An arginine sat amid glutamates on a helical face of the target, an HPr domain-containing protein from Desulfosarcina, presenting a nanobody with opposite charges side by side. All structures and binding effects here were computed, not measured.

Target: MEIVQGEHHCPLPNPQPSGIKNDMKPAQTITLRIVNTLGLHARSAAQLAKVAGRAKGGVWIQKNGDRADATSLLDILTLACPQGTEITVSIDDEADLETLERMAELIRSGFGE

Starting nanobody, numbered sequentially: QVQLQESGGGLVQPGGSLRLSCAASGFTIEDGTMSWVRQAPGEGREWVSRIFAILMSPYYADSVKGRFTIARDNVKNTLYLLMDSLKSDDTAVYYCARPNPLEYDPLDIDYWGQGTQVTVSS

Backbone model:
């Protein structure tokens, strides 16, 4: 598994209106590249959703501008993330940092595939 | 061949300190989560601490929080457990461990060390 910063890891210091968007920023993000041959398919997406489902707050996966609920298998599959896709995983609540780390490790390991 | 070799255990008085080391070979500890697990005499195994690979965030069991510190040295491929304010309840065999990244259970372990004995007695 490779961690690649191909796009901005978190919002650029580009102009988000100050104050209006600050509390909408996720507590933590990490950008990873899908390394397993089959990508986020039924099995790997289910593994990811299971880990995400232990979170207290929102957990999200982004591909380009498209954002999916990481606890929803259907939403993850709809993103269509084959091998090589760069995704950003985020949590809304700092208390879910462990969930983020577990998701990152699962992705980095290629889901055991 | 994957090996985890612990060292640094021993006999110490209550309130004392120890530093455990775990030298890994056959894999790179930087690639994933590492943990410590202990087993007191006549007891089951108890997860003690873990440190994740990407953000390197440490986590601790409530029984050791504030007293123990997990650390890794990726250059030396070595995991540490710094134990302060030791109590008799900390007496156990301490195992360095490489958890299974695919499972949530902290005792689902891919590779175990041989263990090092820590004895806290007055």
């Amino acid at each position: 598994m490779e961690i690649v910063q191909g796009e901005h890891h978190c919002p650029l210091p580009n102009p988000q209106p100050s104050g209006i968007k600050n509390d909408m920023k996720p507590a933590q993000t990490i950008t990873l590249r899908i390394v397993n041959t089959l990508g986020l398919h039924a099995r790997s997406a289910a593994q990811l959703a299971k880990v995400a489902g232990r979170a207290k707050g929102g957990v999200w996966i982004q591909k380009n501008g498209d954002r999916a609920d990481a606890t929803s298998l259907l939403d993850i599959l709809t993103l269509a993330c084959p091998q090589g896709t760069e995704i950003t995983v985020s949590i809304d609540d700092e208390a879910d940092l462990e969930t983020l780390e577990r998701m990152a490790e699962l992705i980095r390991s290629g889901f055991g595939e | 061949q994957v090996q985890l070799q612990e060292s640094g255990g021993g006999l110490v008085q209550p309130g004392g300190s120890l530093r455990l080391s775990c030298a890994a070979s056959g894999f790179t500890i930087e690639d994933g989560t590492m943990s410590w697990v202990r087993q007191a005499p006549g007891e089951g195994r108890e997860w003690v601490s873990r440190i994740f690979a990407i953000l390197m965030s440490p986590y601790y069991a409530d029984s050791v929080k504030g007293r123990f510190t997990i650390a890794r040295d990726n250059v030396k491929n070595t995991l540490y457990l710094l134990m302060d304010s030791l109590k008799s309840d900390d007496t156990a065999v301490y195992y360095c461990a490489r958890p299974n990244p695919l499972e949530y259970d902290p005792l689902d372990i891919d590779y175990w060390g041989q263990g090092t004995q820590v004895t806290v007695s007055s």

That arginine was R102, and its acidic neighbours were E98, E101 and E105. The binder's CDR2 laid F52 across target E98, E101 and R102, while CDR1 paired D31 with target R108 and hydrogen-bonded T33 to target E105. From CDR3, Y104 rested against target R54 and R102. Each round altered the reference, meaning the best design so far.

## Round 1: positions 32 and 52

Given G to Y at position 32 and F to Y at position 52, binding was expected to improve, and both replacements entered the reference. Binder Y52 kept the ring's packing and added a hydrogen bond to target E98, whose carboxylate suits a hydroxyl. Y32 only grazed target R108, and binder P101 gained a backbone hydrogen bond to target R102. This round alone could not apportion the credit.

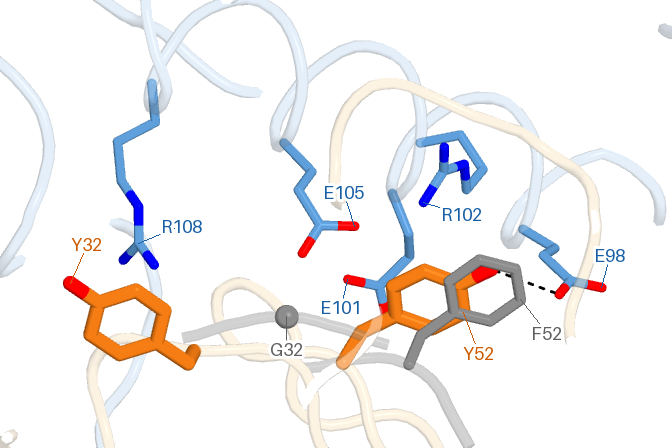
F to Y at position 52 and G to Y at position 32, old side chains gray and new orange, with target E98, E101, R102, E105 and R108 in blue. Dashes in these pictures mark polar contacts in a single prediction; the text follows the consensus of the predictions, so the two can differ.

## Round 2: positions 52 and 101

With Y to R at position 52 and P to T at position 101, predicted binding deteriorated sharply. The tyrosine had gripped target E98, and the rigid proline had rested on target E105. The variant could not be placed reliably, so its contacts offered no explanation.

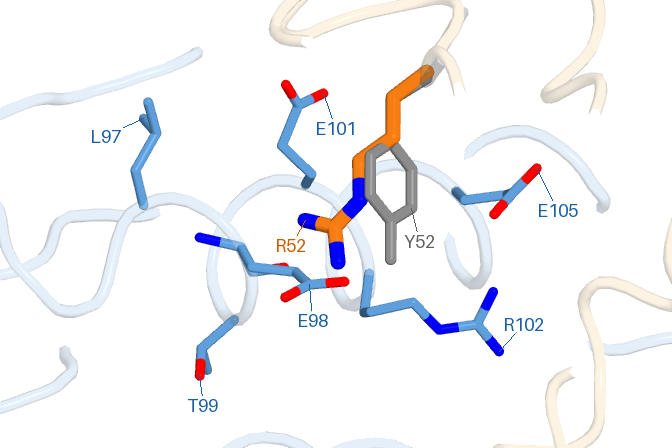
Y to R at position 52, overlaid on the earlier pose, near target E98, E101 and R102.

## Round 3: position 32

Next came Y to G at position 32, and the verdict was a predicted loss. A glancing contact with target R108 gave way to one with target E105. The tyrosine therefore mattered despite touching so little, perhaps because glycine left CDR1 too flexible.

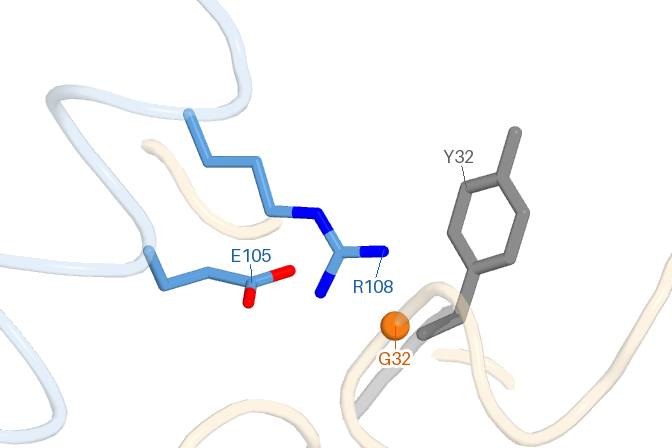
Y to G at position 32, with target E105 and R108.

## Round 4: position 100

Given N to R at position 100, weaker binding was expected. The asparagine had brushed target R102, whereas the arginine found no lasting partner. The binder shifted, and its P101 lost the backbone hydrogen bond to target R102, suggesting that the long, charged side chain disturbed CDR3.

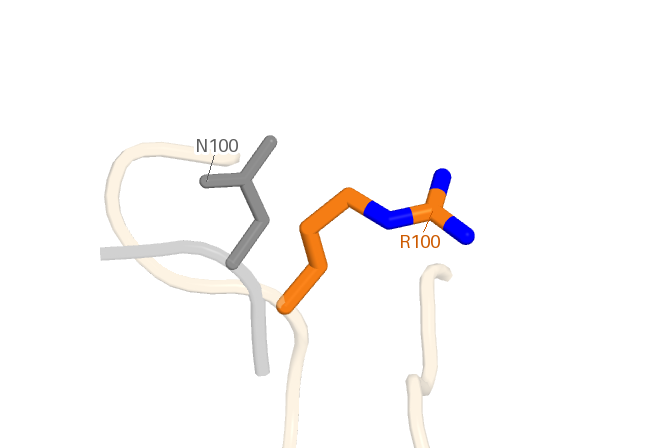
N to R at position 100, with no target residue near enough to draw.

## Round 5: positions 52 and 103

With Y to F at position 52 and E to G at position 103, predicted binding fell below the reference. Binder F52 packed as before but could not hydrogen-bond to target E98, while G103 retained the backbone bond to target R102. The missing hydroxyl, a looser loop or both could have been responsible.

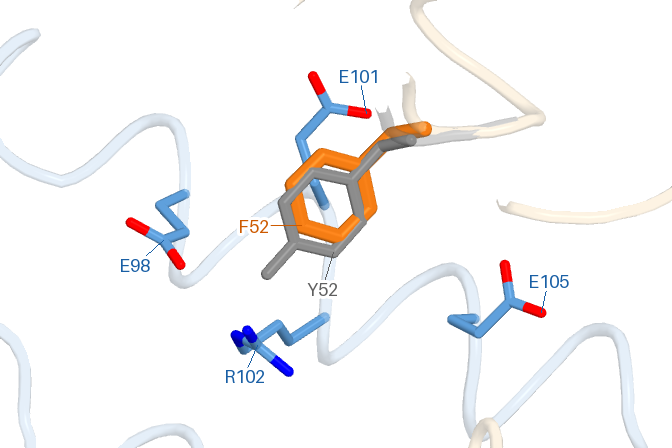
Y to F at position 52, with target E98, E101, R102 and E105.

## Round 6: positions 55 and 102

For L to G at position 55 and L to Y at position 102, the verdict was a large predicted loss. Binder L55 had lain against target E101 and bonded to it through the backbone, and L102 had touched target F111 and G112. No dependable pose emerged to distinguish lost packing from added bulk.

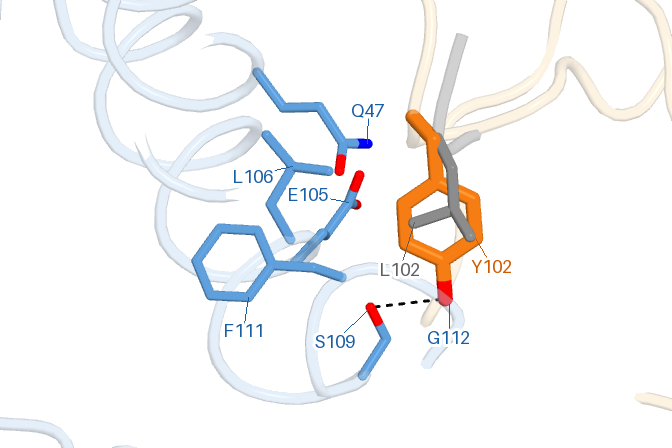
L to Y at position 102, near target Q47, L106, F111 and G112.

## Round 7: position 104

Given Y to E at position 104, expected binding was about the same, and the reference stood. The glutamate still lay against target R54 but left target R102. Binder P101 lost its bond to that same R102, while binder Y52 gained one and binder L102 made a backbone bond to target R54. These exchanges may have cancelled out.

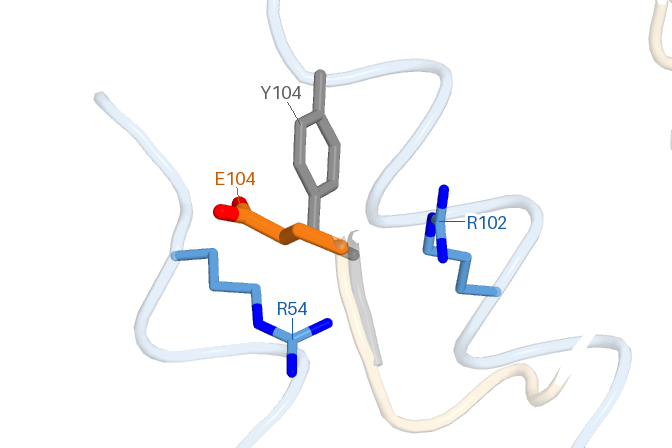
Y to E at position 104, the old binder overlaid on the new pose, with target R54 and R102.

## Round 8: position 59

With Y to H at position 59, predicted binding persisted essentially unchanged, and the tyrosine was retained. Histidine gave up the packing on target E98 and the hydrogen bond to its backbone. As the binder moved, its I54 backbone took over from S57 in bonding to target E101, and its Y104 reached target E98, possibly compensating.

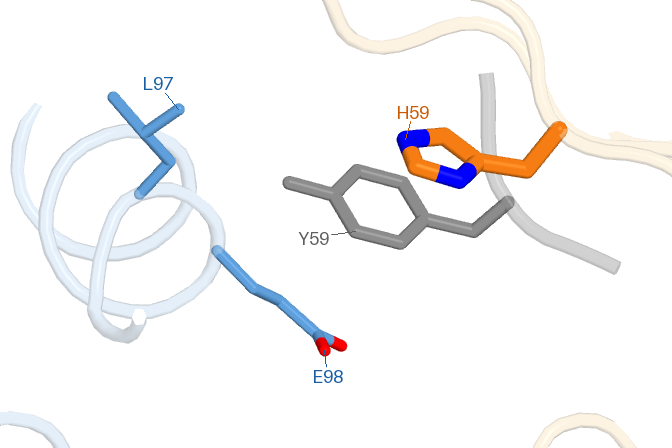
Y to H at position 59, with target L97 and E98.

## Round 9: position 52

Y to R at position 52 was tried alone, and the verdict was a predicted loss. Arginine formed a salt bridge with target E98 but kept packing only on target E101. The pose moved, and binder Y59 came off target E98. The charge pair apparently did not repay the loss of the ring's broad contact.

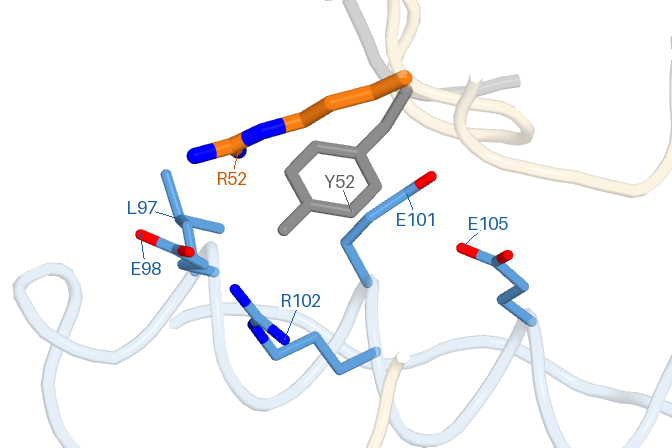
Y to R at position 52, near target E98, E101, R102 and E105.

## Round 10: positions 30 and 104

Given E to S at position 30 and Y to F at position 104, stronger binding was expected, and this became the reference. Binder E30 had lacked a stable partner, whereas S30 made a backbone hydrogen bond to target R108. F104 stayed against target R54 and R102 and also reached V51, a natural neighbour for a nonpolar ring. Either replacement could have supplied the gain.

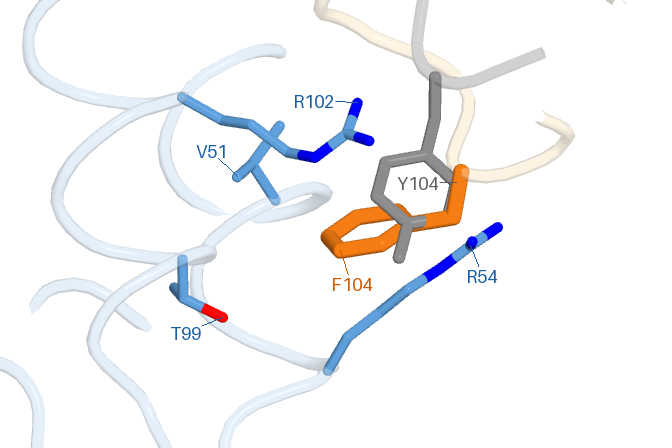
Y to F at position 104, with target V51, R54, T99 and R102.

## Round 11: positions 31 and 32

With D to K at position 31 and Y to K at position 32, predicted binding deteriorated. Binder position 31 exchanged its salt bridge with target R108 for a backbone hydrogen bond, and position 32 lost the packing it had by now on target S109. Positive charges probably sat poorly beside the target's arginine, though neither lysine was tested alone.

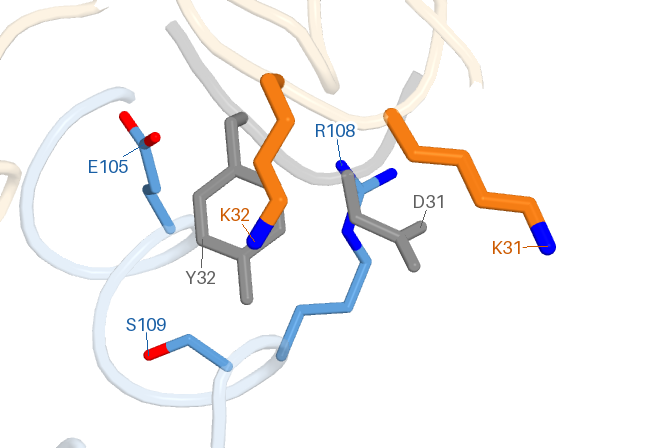
D to K at position 31 and Y to K at position 32, with target E105, R108 and S109.

## Round 12: positions 30 and 52

For S to W at position 30 and Y to K at position 52, the verdict was a steep predicted loss. The small serine bonded to target R108 had become bulky, and the ring over target E98 and E101 was gone. Without a trustworthy pose, the cause remained open.

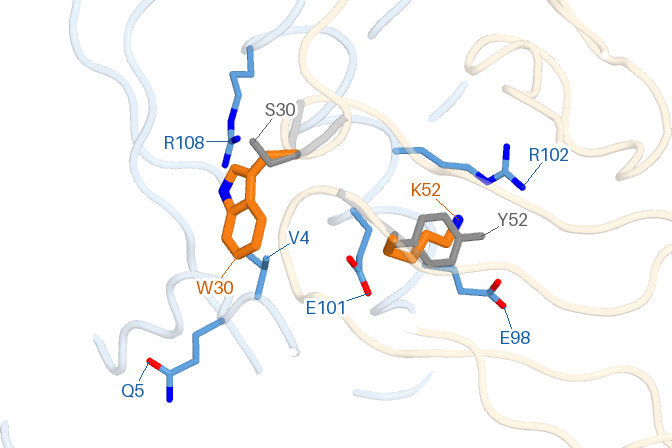
S to W at position 30 and Y to K at position 52, overlaid on the earlier pose, near target E98, E101, R102 and R108.

## Round 13: position 29

Given I to F at position 29, binding was expected to improve greatly, and the replacement joined the reference. Neither side chain made sustained contact with the target, so direct contacts did not explain it. Binder I54 gained packing on target E105 and S57 a backbone bond to target E101, while L55 left target H8. The ring may have settled the loops from within the nanobody.

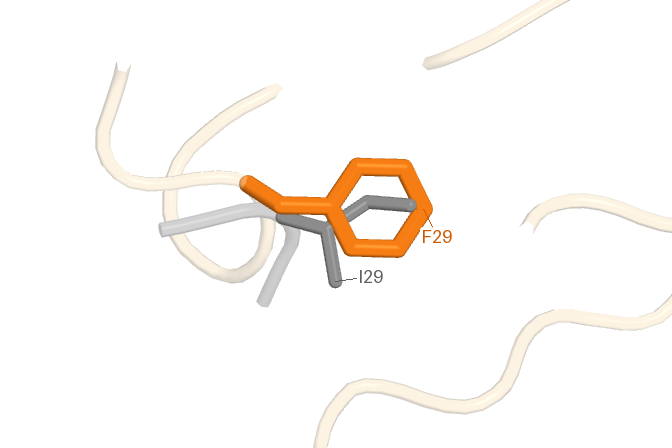
I to F at position 29, with no target residue near enough to draw.

## Round 14: positions 52 and 104

With Y to F at position 52 and F to Y at position 104, predicted binding declined. Binder position 52 again lost its hydrogen bond to target E98, and binder Y59 lost its packing there. Y104 added packing and hydrogen bonds to target T99 and the backbone of target V51, so a busier interface was no guarantee. The result fitted a useful hydroxyl at position 52 without isolating it.

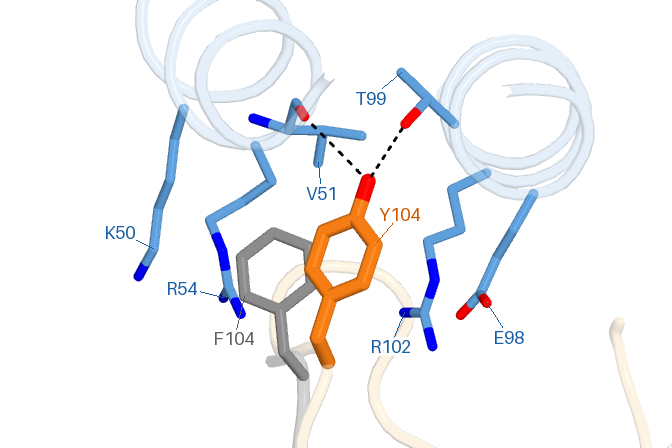
F to Y at position 104, near target V51, R54, E98, T99 and R102.

## Round 15: positions 102 and 103

For L to A at position 102 and E to G at position 103, the verdict was a large predicted loss. In the reference, binder L102 now nestled against target Q47 and L106, which alanine scarcely reached. Glycine kept the backbone bond to target R102 but forfeited the glutamate's salt bridge with target K50. Together, the truncations probably loosened the hold of CDR3.

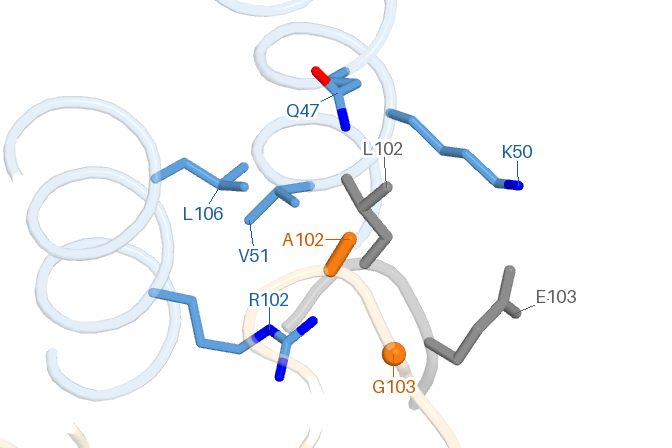
L to A at position 102 and E to G at position 103, near target Q47, K50, R102 and L106.

## Round 16: positions 52 and 56

Given Y to K at position 52 and M to F at position 56, expected binding was about level, and neither replacement was kept. Binder K52 preserved the packing and formed salt bridges with target E98 and E105, perhaps offset by the like charge of target R102 and by lost backbone bonds to target E101. Binder M56 had skimmed that glutamate, and F56 found no regular partner.

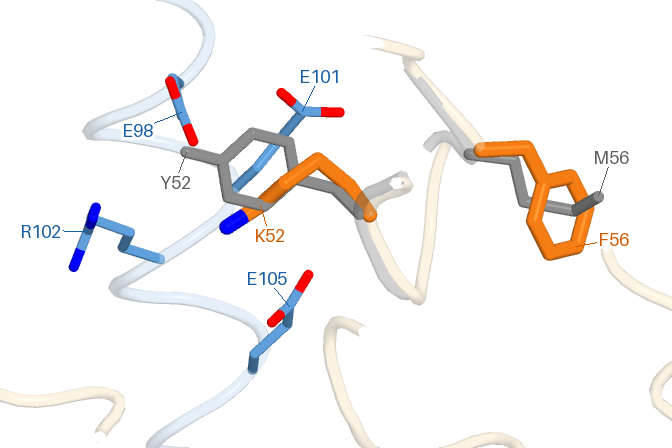
Y to K at position 52 and M to F at position 56, with target E98, E101, R102 and E105.

## What the predictions favored

The best design was that of round 13, carrying F29, S30, Y32, Y52 and F104. Its interface was modelled with confidence, and its predicted binding was far better than the start's.

Final nanobody: QVQLQESGGGLVQPGGSLRLSCAASGFTFSDYTMSWVRQAPGEGREWVSRIYAILMSPYYADSVKGRFTIARDNVKNTLYLLMDSLKSDDTAVYYCARPNPLEFDPLDIDYWGQGTQVTVSS

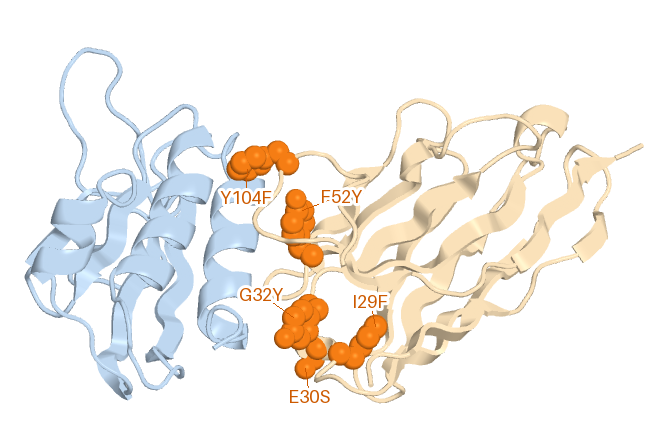
The final complex, target pale blue and binder pale orange, with side chains that differ from the start as orange spheres.

At the target's glutamates, the predictions favored packing combined with hydrogen bonds: binder Y52 and R50 at target E98, binder I54, L55 and S57 around target E101, and binder T33 at target E105. The target's basic R108 and K50 were met by acidic D31 and E103. In CDR3, the preferred design put a leucine against target Q47 and L106 and a phenylalanine against target R54 and R102, although position 104 had also tolerated glutamate. Aromatic residues at binder positions 29 and 32 helped despite little direct contact.

The predictions argued against arginine at binder positions 52 or 100, glycine at 32, paired lysines at 31 and 32, and trimming 102 and 103 together. At position 52, lysine was tolerated in one pairing but not another, leaving tyrosine the best-supported choice.